Designing an antibody against a helix-turn-helix protein

How does an antibody grip a small helical surface where charged side chains lie among hydrophobic ones? It must satisfy the charges and cover the nonpolar patches without crowding either. The target here is a helix-turn-helix domain-containing protein from Oscillospiraceae, and the binder is an antibody Fv. All structures and binding outcomes below are computed predictions, not laboratory measurements.

Target sequence: MKFYEINGKRNLCGDRIREARQKRRLSQSDLCKLLQLRGIMVERDVISRMESGSRIVTDFEAVAIAEVLEVPVLWLLGKE

Starting design, the first lead: VH: EVQLLESGGGLVQPGGSLRLSCAASGFTFDISTMNWVRQAPGKGLEWVSSISPGGSKTYYADSVKGRFTISRDNSKNTLYLQMNSLRAEDTAVYYCAGYDLKRDMDVWGQGTTVTVSS VL: DIQMTQSPSSLSASVGDRVTITCRSSQRILNGLNWYQQKPGKAPKLLIFVASKLHSGVPSRFRGSGSETDFTLTISGLQPEDSATYYCQQGFTYPKTFGGGTKVEIK

Modelled complex:
Amino acid sequence: MKFYEINGKRNLCGDRIREARQKRRLSQSDLCKLLQLRGIMVERDVISRMESGSRIVTDFEAVAIAEVLEVPVLWLLGKE
Amino acid sequence: EVQLLESGGGLVQPGGSLRLSCAASGFTFDISTMNWVRQAPGKGLEWVSSISPGGSKTYYADSVKGRFTISRDNSKNTLYLQMNSLRAEDTAVYYCAGYDLKRDMDVWGQGTTVTVSS
Amino acid sequence: DIQMTQSPSSLSASVGDRVTITCRSSQRILNGLNWYQQKPGKAPKLLIFVASKLHSGVPSRFRGSGSETDFTLTISGLQPEDSATYYCQQGFTYPKTFGGGTKVEIK
Repeated sequence: MKFYEINGKRNLCGDRIREARQKRRLSQSDLCKLLQLRGIMVERDVISRMESGSRIVTDFEAVAIAEVLEVPVLWLLGKE
Repeated sequence: EVQLLESGGGLVQPGGSLRLSCAASGFTFDISTMNWVRQAPGKGLEWVSSISPGGSKTYYADSVKGRFTISRDNSKNTLYLQMNSLRAEDTAVYYCAGYDLKRDMDVWGQGTTVTVSS
Repeated sequence: DIQMTQSPSSLSASVGDRVTITCRSSQRILNGLNWYQQKPGKAPKLLIFVASKLHSGVPSRFRGSGSETDFTLTISGLQPEDSATYYCQQGFTYPKTFGGGTKVEIK
């Protein structure tokens, strides 16, 4: 049941996505639109689940998120 | 009303320089990625450059890399394109464009014309 | 760089027709394909983003489909005001690139 979970999370970056988004004063809907404009087909509720850690964030999603939020990819992944 | 307005176009000799400006009014400028797109007479659209909302990331088409510099001043709601070493093939209408996240709308200026000829 | 090959380069159709424009990318771009409409003397307008989502205010007769490398813009029930040039554009990776355009004329 928890094959893809580490400490109850399905991704490494959810908390940092939220932090970086909030520092930029962007809503989850704003982030959703930025990702869609970059060709990542996600909806607002998907952003919420990424941030809570209940949804996997793929490597190409993480790279796009880091780009649009203007943060280093390693920081987003918790390695800085 | 939301508006992007380009200025700074004109006639210039090959090897010359121009600086384009794009003034935003009513547009949520400081959270939007901004772009320059050009269109040569009778030709299609060509993406030229993009800049992130904070200005920390800049991107260029190969055809302009090293010659053009995109920048922005969020305190003045203004986007810039510094064009150096201009060539005849840079002759085009230059549009600034961005997506207004708060208004959920795509916004383009009317364009400014750059003509590079002897 | 990703090349976008758009076809046809032009077409002529009657009011009420179904028109199909195709766009092919040289590399996989997932759903990172936008469609723009440009009328003579005007700036382009966004029609479709992420291959298939209609931009706000775009009539429902416009439909985007496809993914990865093969994309289609369909206009069902062509109207006189749809006379324009249509461009696809990949925004998935930099540098962003446009297709060559498709001029749609009304007979």

Residues are numbered sequentially along each chain, not by an antibody convention.

Step 1. How would you classify heavy-chain G to L at position 55 with light-chain G to D at position 32? Strongly affinity-reducing, by prediction. The glycines only graze target E70 and G39, respectively, and the variant has no reliable pose. Larger side chains may not fit, but neither change can be blamed alone.

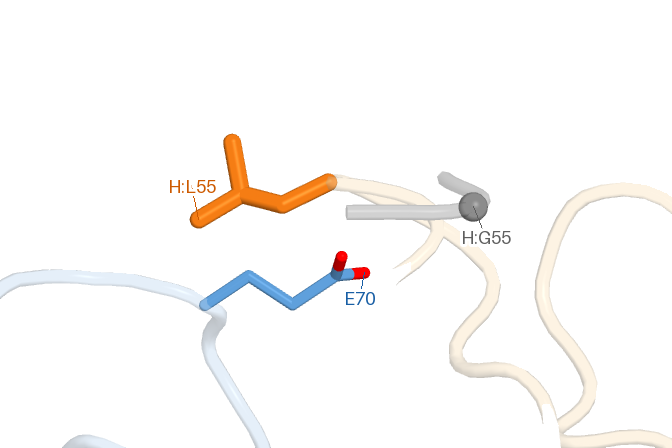
Heavy-chain G to L at position 55 near target E70, overlaid on the earlier pose, with old side chains gray, new ones orange and target residues blue. Throughout, dashed lines are the polar contacts of just the one model drawn; a bond that most other predictions lack is treated as absent in the text.

Step 2. How would light-chain N to L at position 31 and V to L at position 50 alter the interaction? They are predicted to weaken it. In the current lead, both positions rest against target M41, and light-chain V50 also meets target Q36 and G39. Leucine might seem a good partner for methionine, yet no dependable pose emerges to explain the loss.

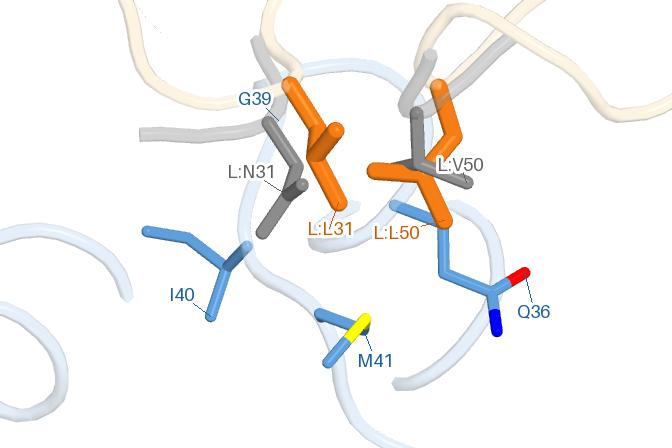
Light-chain N to L at position 31 and V to L at position 50, with target Q36, G39, I40 and M41.

Step 3. Should light-chain V to N at position 50 with T to D at position 93 bind worse than the current lead? No, about the same is expected. Light-chain N50 keeps only target Q36, while light-chain D93 gives up a faint touch on target R38. Two light-chain backbone hydrogen bonds to that arginine disappear. New contacts may compensate: heavy-chain D30 forms a salt bridge with target R25, and light-chain N31 bonds backbone to backbone with target G39. The lead stays.

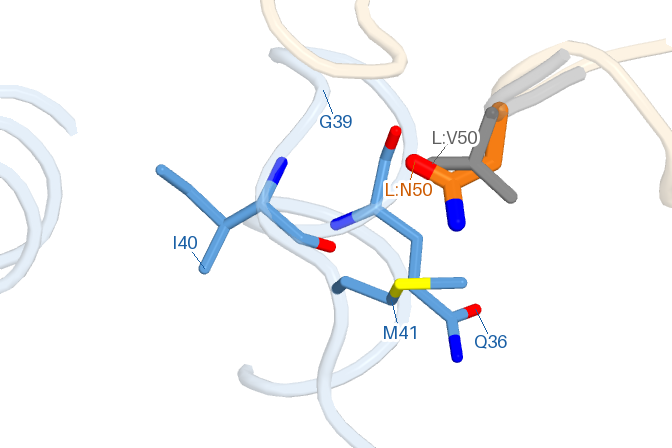
Light-chain V to N at position 50, with target Q36, G39, I40 and M41.

Step 4. What is the likely effect of heavy-chain S to D at position 56 and Y to D at position 99, plus light-chain N to Y at position 31? A large predicted loss, with no credible pose. Heavy-chain S56 hydrogen-bonds to target E70, which could repel an aspartate. The other changes remove a ring lying against target K33 and L37 and add bulk beside target M41, so any of the three could contribute.

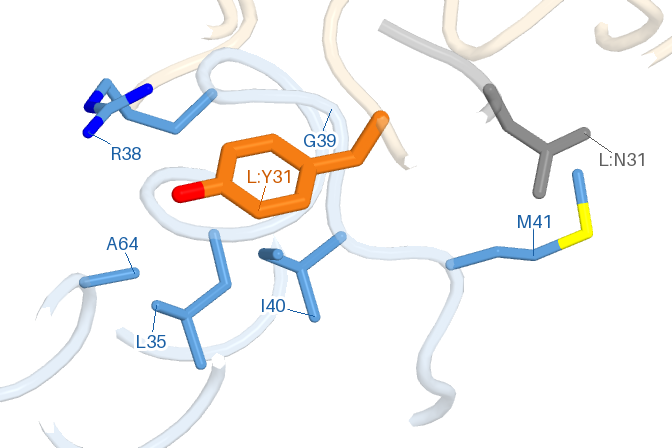
Light-chain N to Y at position 31, overlaid on the earlier pose, near target R38, G39, I40 and M41.

Step 5. What verdict would you give light-chain L to W at position 30 with F to D at position 49? Very unfavourable; predicted binding falls sharply. Light-chain L30 contacts target F60, and framework residue F49 lies against target Q36. The variant cannot be placed with confidence, perhaps because the tryptophan crowds its neighbours or the aspartate cannot replace a ring's packing.

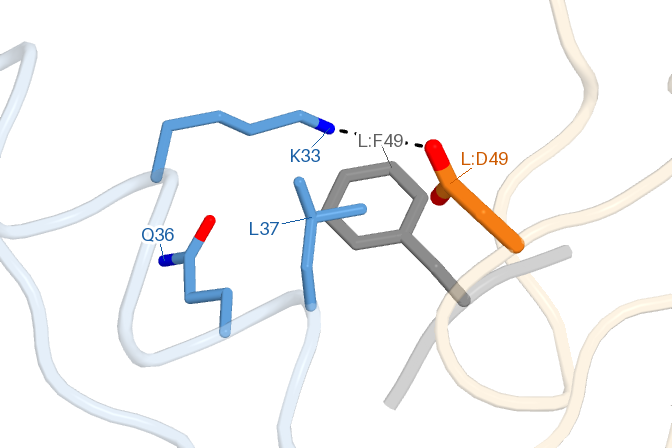
Light-chain F to D at position 49, with target K33, Q36 and L37.

Step 6. Is there any binding benefit from light-chain G to S at position 32 with F to W at position 92? Yes, a predicted benefit. Where glycine hardly reached the target, serine hydrogen-bonds to the backbone of target R38. Tryptophan keeps position 92's backbone bond to that arginine and adds packing against it and target F60, as suits a broader ring. Both changes enter the current lead.

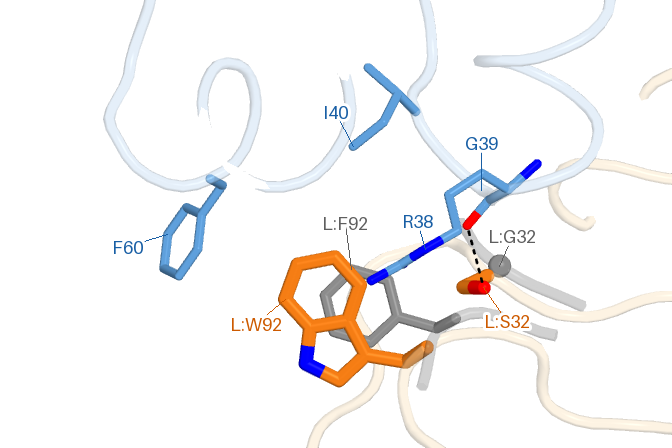
Light-chain G to S at position 32 and F to W at position 92, with target R38, G39, I40 and F60.

Step 7. How would you classify heavy-chain Y to Q at position 99 and L to N at position 101, plus light-chain W to Q at position 92? Strongly affinity-reducing in the model, which finds no convincing pose. The two heavy-chain residues cover target D30, K33, L34 and L37, while the tryptophan covers target R38 and F60. Three amides probably offer too little nonpolar surface, though their individual effects are unknown.

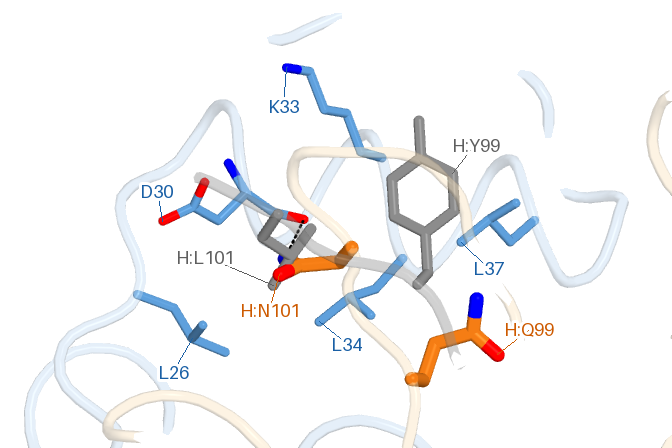
Heavy-chain Y to Q at position 99 and L to N at position 101, with target L26, D30, K33, L34 and L37.

Step 8. How would heavy-chain P to R at position 53 and G to Y at position 54 alter the interaction? They are expected to weaken it. Arginine trades proline's packing on target E70 for hydrogen bonds to that residue and to the backbone of target V68. Tyrosine keeps position 54's backbone bond to target E70 and packs against it and target R24. These added contacts do not explain the decline.

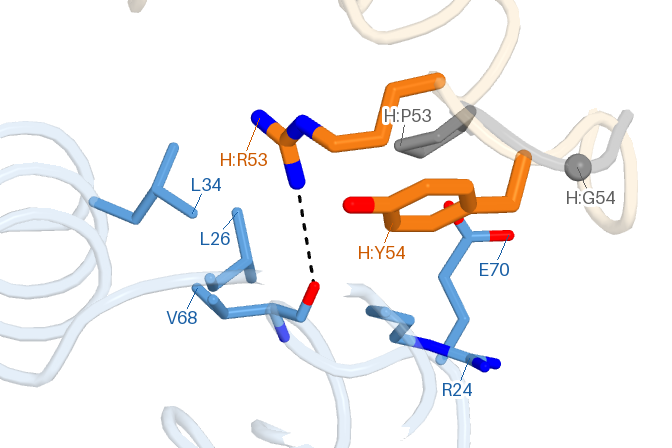
Heavy-chain P to R at position 53 and G to Y at position 54, with target R24, V68 and E70.

Step 9. Should heavy-chain D to Y at position 104, with light-chain S to W at position 32 and V to T at position 50, bind worse than the current lead? Yes, far worse by prediction, and without a trustworthy pose. Tyrosine cannot keep the aspartate's salt bridge to target K33. Tryptophan replaces a small hydrogen-bonding group beside target R38, and threonine adds polarity near target M41. Lost charge pairing and crowding are both plausible causes.

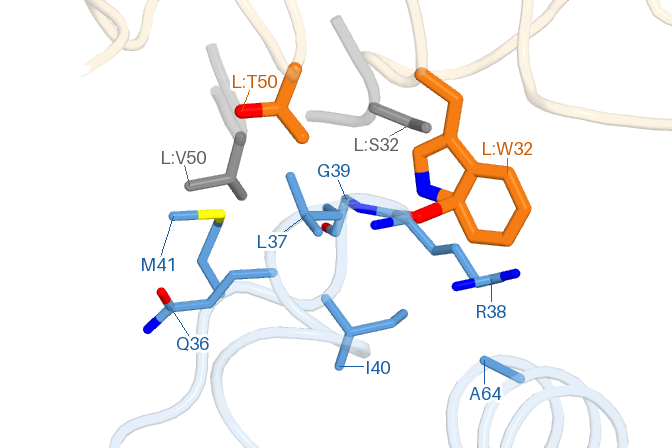
Light-chain S to W at position 32 and V to T at position 50, with target Q36, R38, G39 and M41.

Step 10. What is the likely effect of heavy-chain S to P at position 52 with P to S at position 53? A predicted gain in binding. Position 52 loses its hydrogen bond to target E70 but still packs there. Position 53, formerly just packing, now bonds to target E70 through side chain and backbone, and also to target R24. A hydroxyl can both donate and accept, which may suit these opposite charges. The pair joins the current lead.

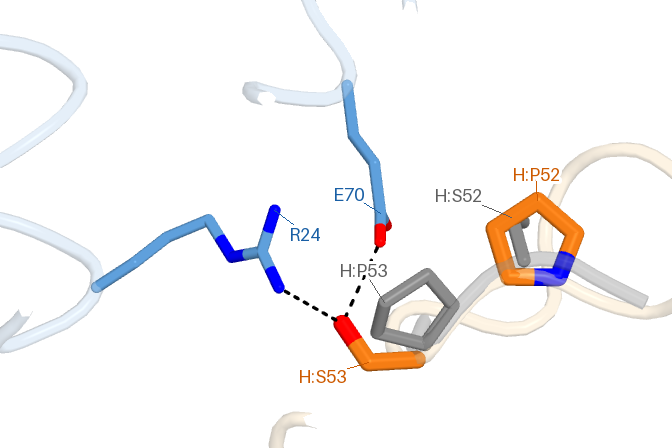
Heavy-chain S to P at position 52 and P to S at position 53, with target R24 and E70.

Step 11. What verdict would you give heavy-chain S to A at position 53, with light-chain K to N at position 53 and Y to D at position 94? Unfavourable; modelled binding goes down. Alanine keeps the backbone bond to target E70 but loses the hydroxyl's bonds to it and target R24. Asparagine exchanges a salt bridge with target E43 for packing on target M41, and aspartate loses a marginal contact with target E67. New heavy-chain backbone bonds to target E70 apparently cannot compensate.

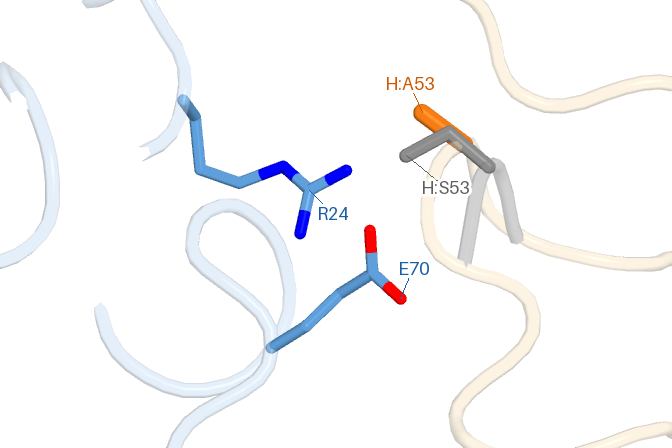
Heavy-chain S to A at position 53, with target R24 and E70.

Step 12. Is there any binding benefit from heavy-chain P to Y at position 52, with light-chain S to Y at position 32 and W to E at position 92? None; the set is a predicted liability. Heavy-chain Y52 still packs on target E70, while light-chain Y32 swaps a hydrogen bond for packing at target R38. Glutamate might be expected to pair with that arginine, but it only brushes target E67 and loses all the tryptophan's contacts. The salt bridge to target E43 also goes.

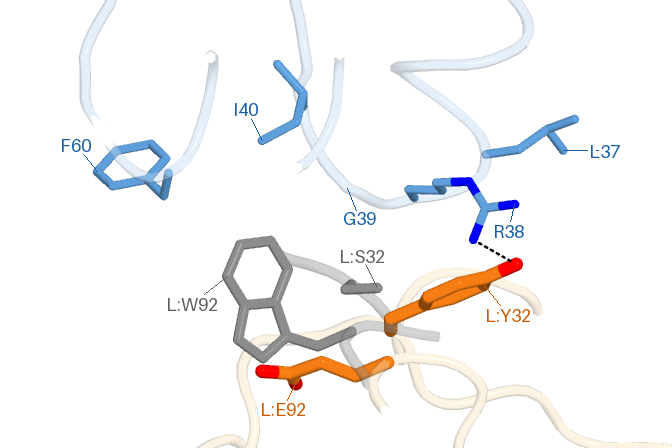
Light-chain S to Y at position 32 and W to E at position 92, with target R38, G39, I40 and F60.

Step 13. How would you classify heavy-chain I to P at position 31 with light-chain W to V at position 92? Strongly affinity-reducing, as computed. Proline preserves the backbone bond to target R24, but neighbouring loop residue heavy-chain S53 loses its side-chain bonds to target R24 and E70. Valine scarcely reaches target R38, giving up both the backbone bond and the ring's packing. Both ends of the interface seem to loosen.

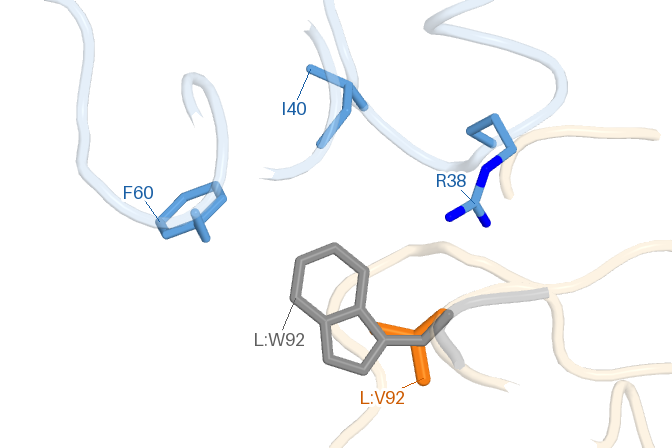
Light-chain W to V at position 92, with target R38, I40 and F60.

Step 14. How would light-chain V to L at position 50 and W to Q at position 92 alter the interaction? They would probably leave predicted binding unchanged. Leucine extends valine's contacts with target G39 and M41 to Q36 and I40. Glutamine loses the ring's packing but retains the backbone bond to target R38. The effects may cancel, and they suggest that the partner changes mattered in steps 2 and 7. The lead stays.

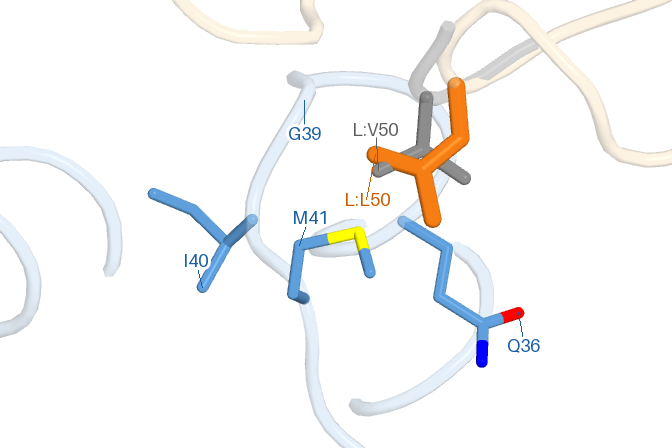
Light-chain V to L at position 50, with target Q36, G39, I40 and M41.

Step 15. Should heavy-chain L to I at position 101, with light-chain N to R at position 31 and S to G at position 32, bind worse than the current lead? No, it is predicted to bind better. Isoleucine keeps target K33 and L34 and also reaches D30. Arginine's long side chain packs against target M41, which asparagine was only skimming. Glycine surrenders the serine's bond to target R38, so that bond appears dispensable here. Heavy-chain Y99 and K102 gain hydrogen bonds to target K33 and the R25 backbone, respectively. All three changes are kept, with none credited separately.

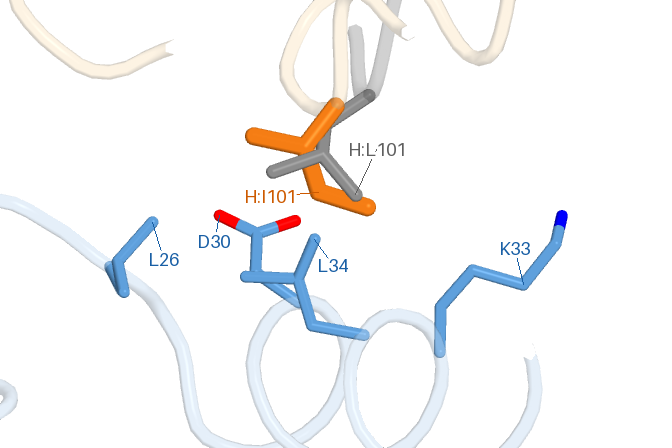
Heavy-chain L to I at position 101, with target L26, D30, K33 and L34.

The step 15 design is the best overall, with a confidently modelled interface and far better predicted binding than the start. It differs by heavy-chain P52, S53 and I101 and light-chain R31 and W92.

Final design: VH: EVQLLESGGGLVQPGGSLRLSCAASGFTFDISTMNWVRQAPGKGLEWVSSIPSGGSKTYYADSVKGRFTISRDNSKNTLYLQMNSLRAEDTAVYYCAGYDIKRDMDVWGQGTTVTVSS VL: DIQMTQSPSSLSASVGDRVTITCRSSQRILRGLNWYQQKPGKAPKLLIFVASKLHSGVPSRFRGSGSETDFTLTISGLQPEDSATYYCQQGWTYPKTFGGGTKVEIK

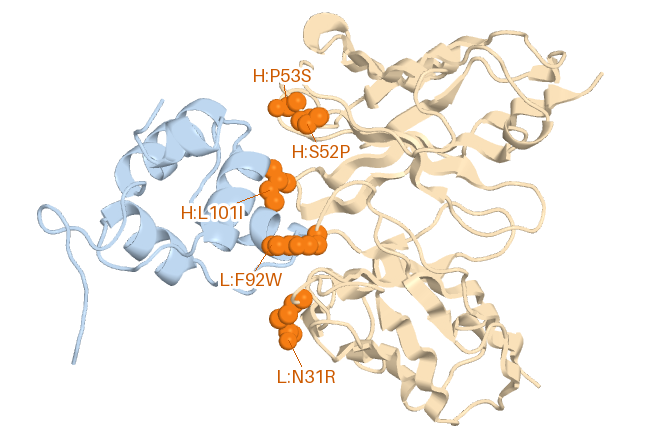
The final complex, with the target pale blue, the binder pale orange and side chains that differ from the start as orange spheres.

What does this target want? The predictions favor a nonpolar core of heavy-chain Y99 and I101 and light-chain F49 over target K33, L34 and L37. Around it, they favor matched charges: heavy-chain D30, K102 and D104 with target R25, D30 and K33, and light-chain K53 and K96 with target E43 and E67, respectively. Heavy-chain P52, S53 and G54 give target R24 and E70 a compact, hydrogen-bonding loop.

On the light chain, the predictions favor R31 and V50 against target M41, a small residue at position 32, and a residue at position 92 that preserves the backbone bond to target R38, preferably tryptophan. They disfavor sets of changes that put bulk at light-chain position 32 or heavy-chain positions 52 to 55, make the core polar, or remove salt bridges. Because every step combines changes, these preferences are inferences about groups of residues.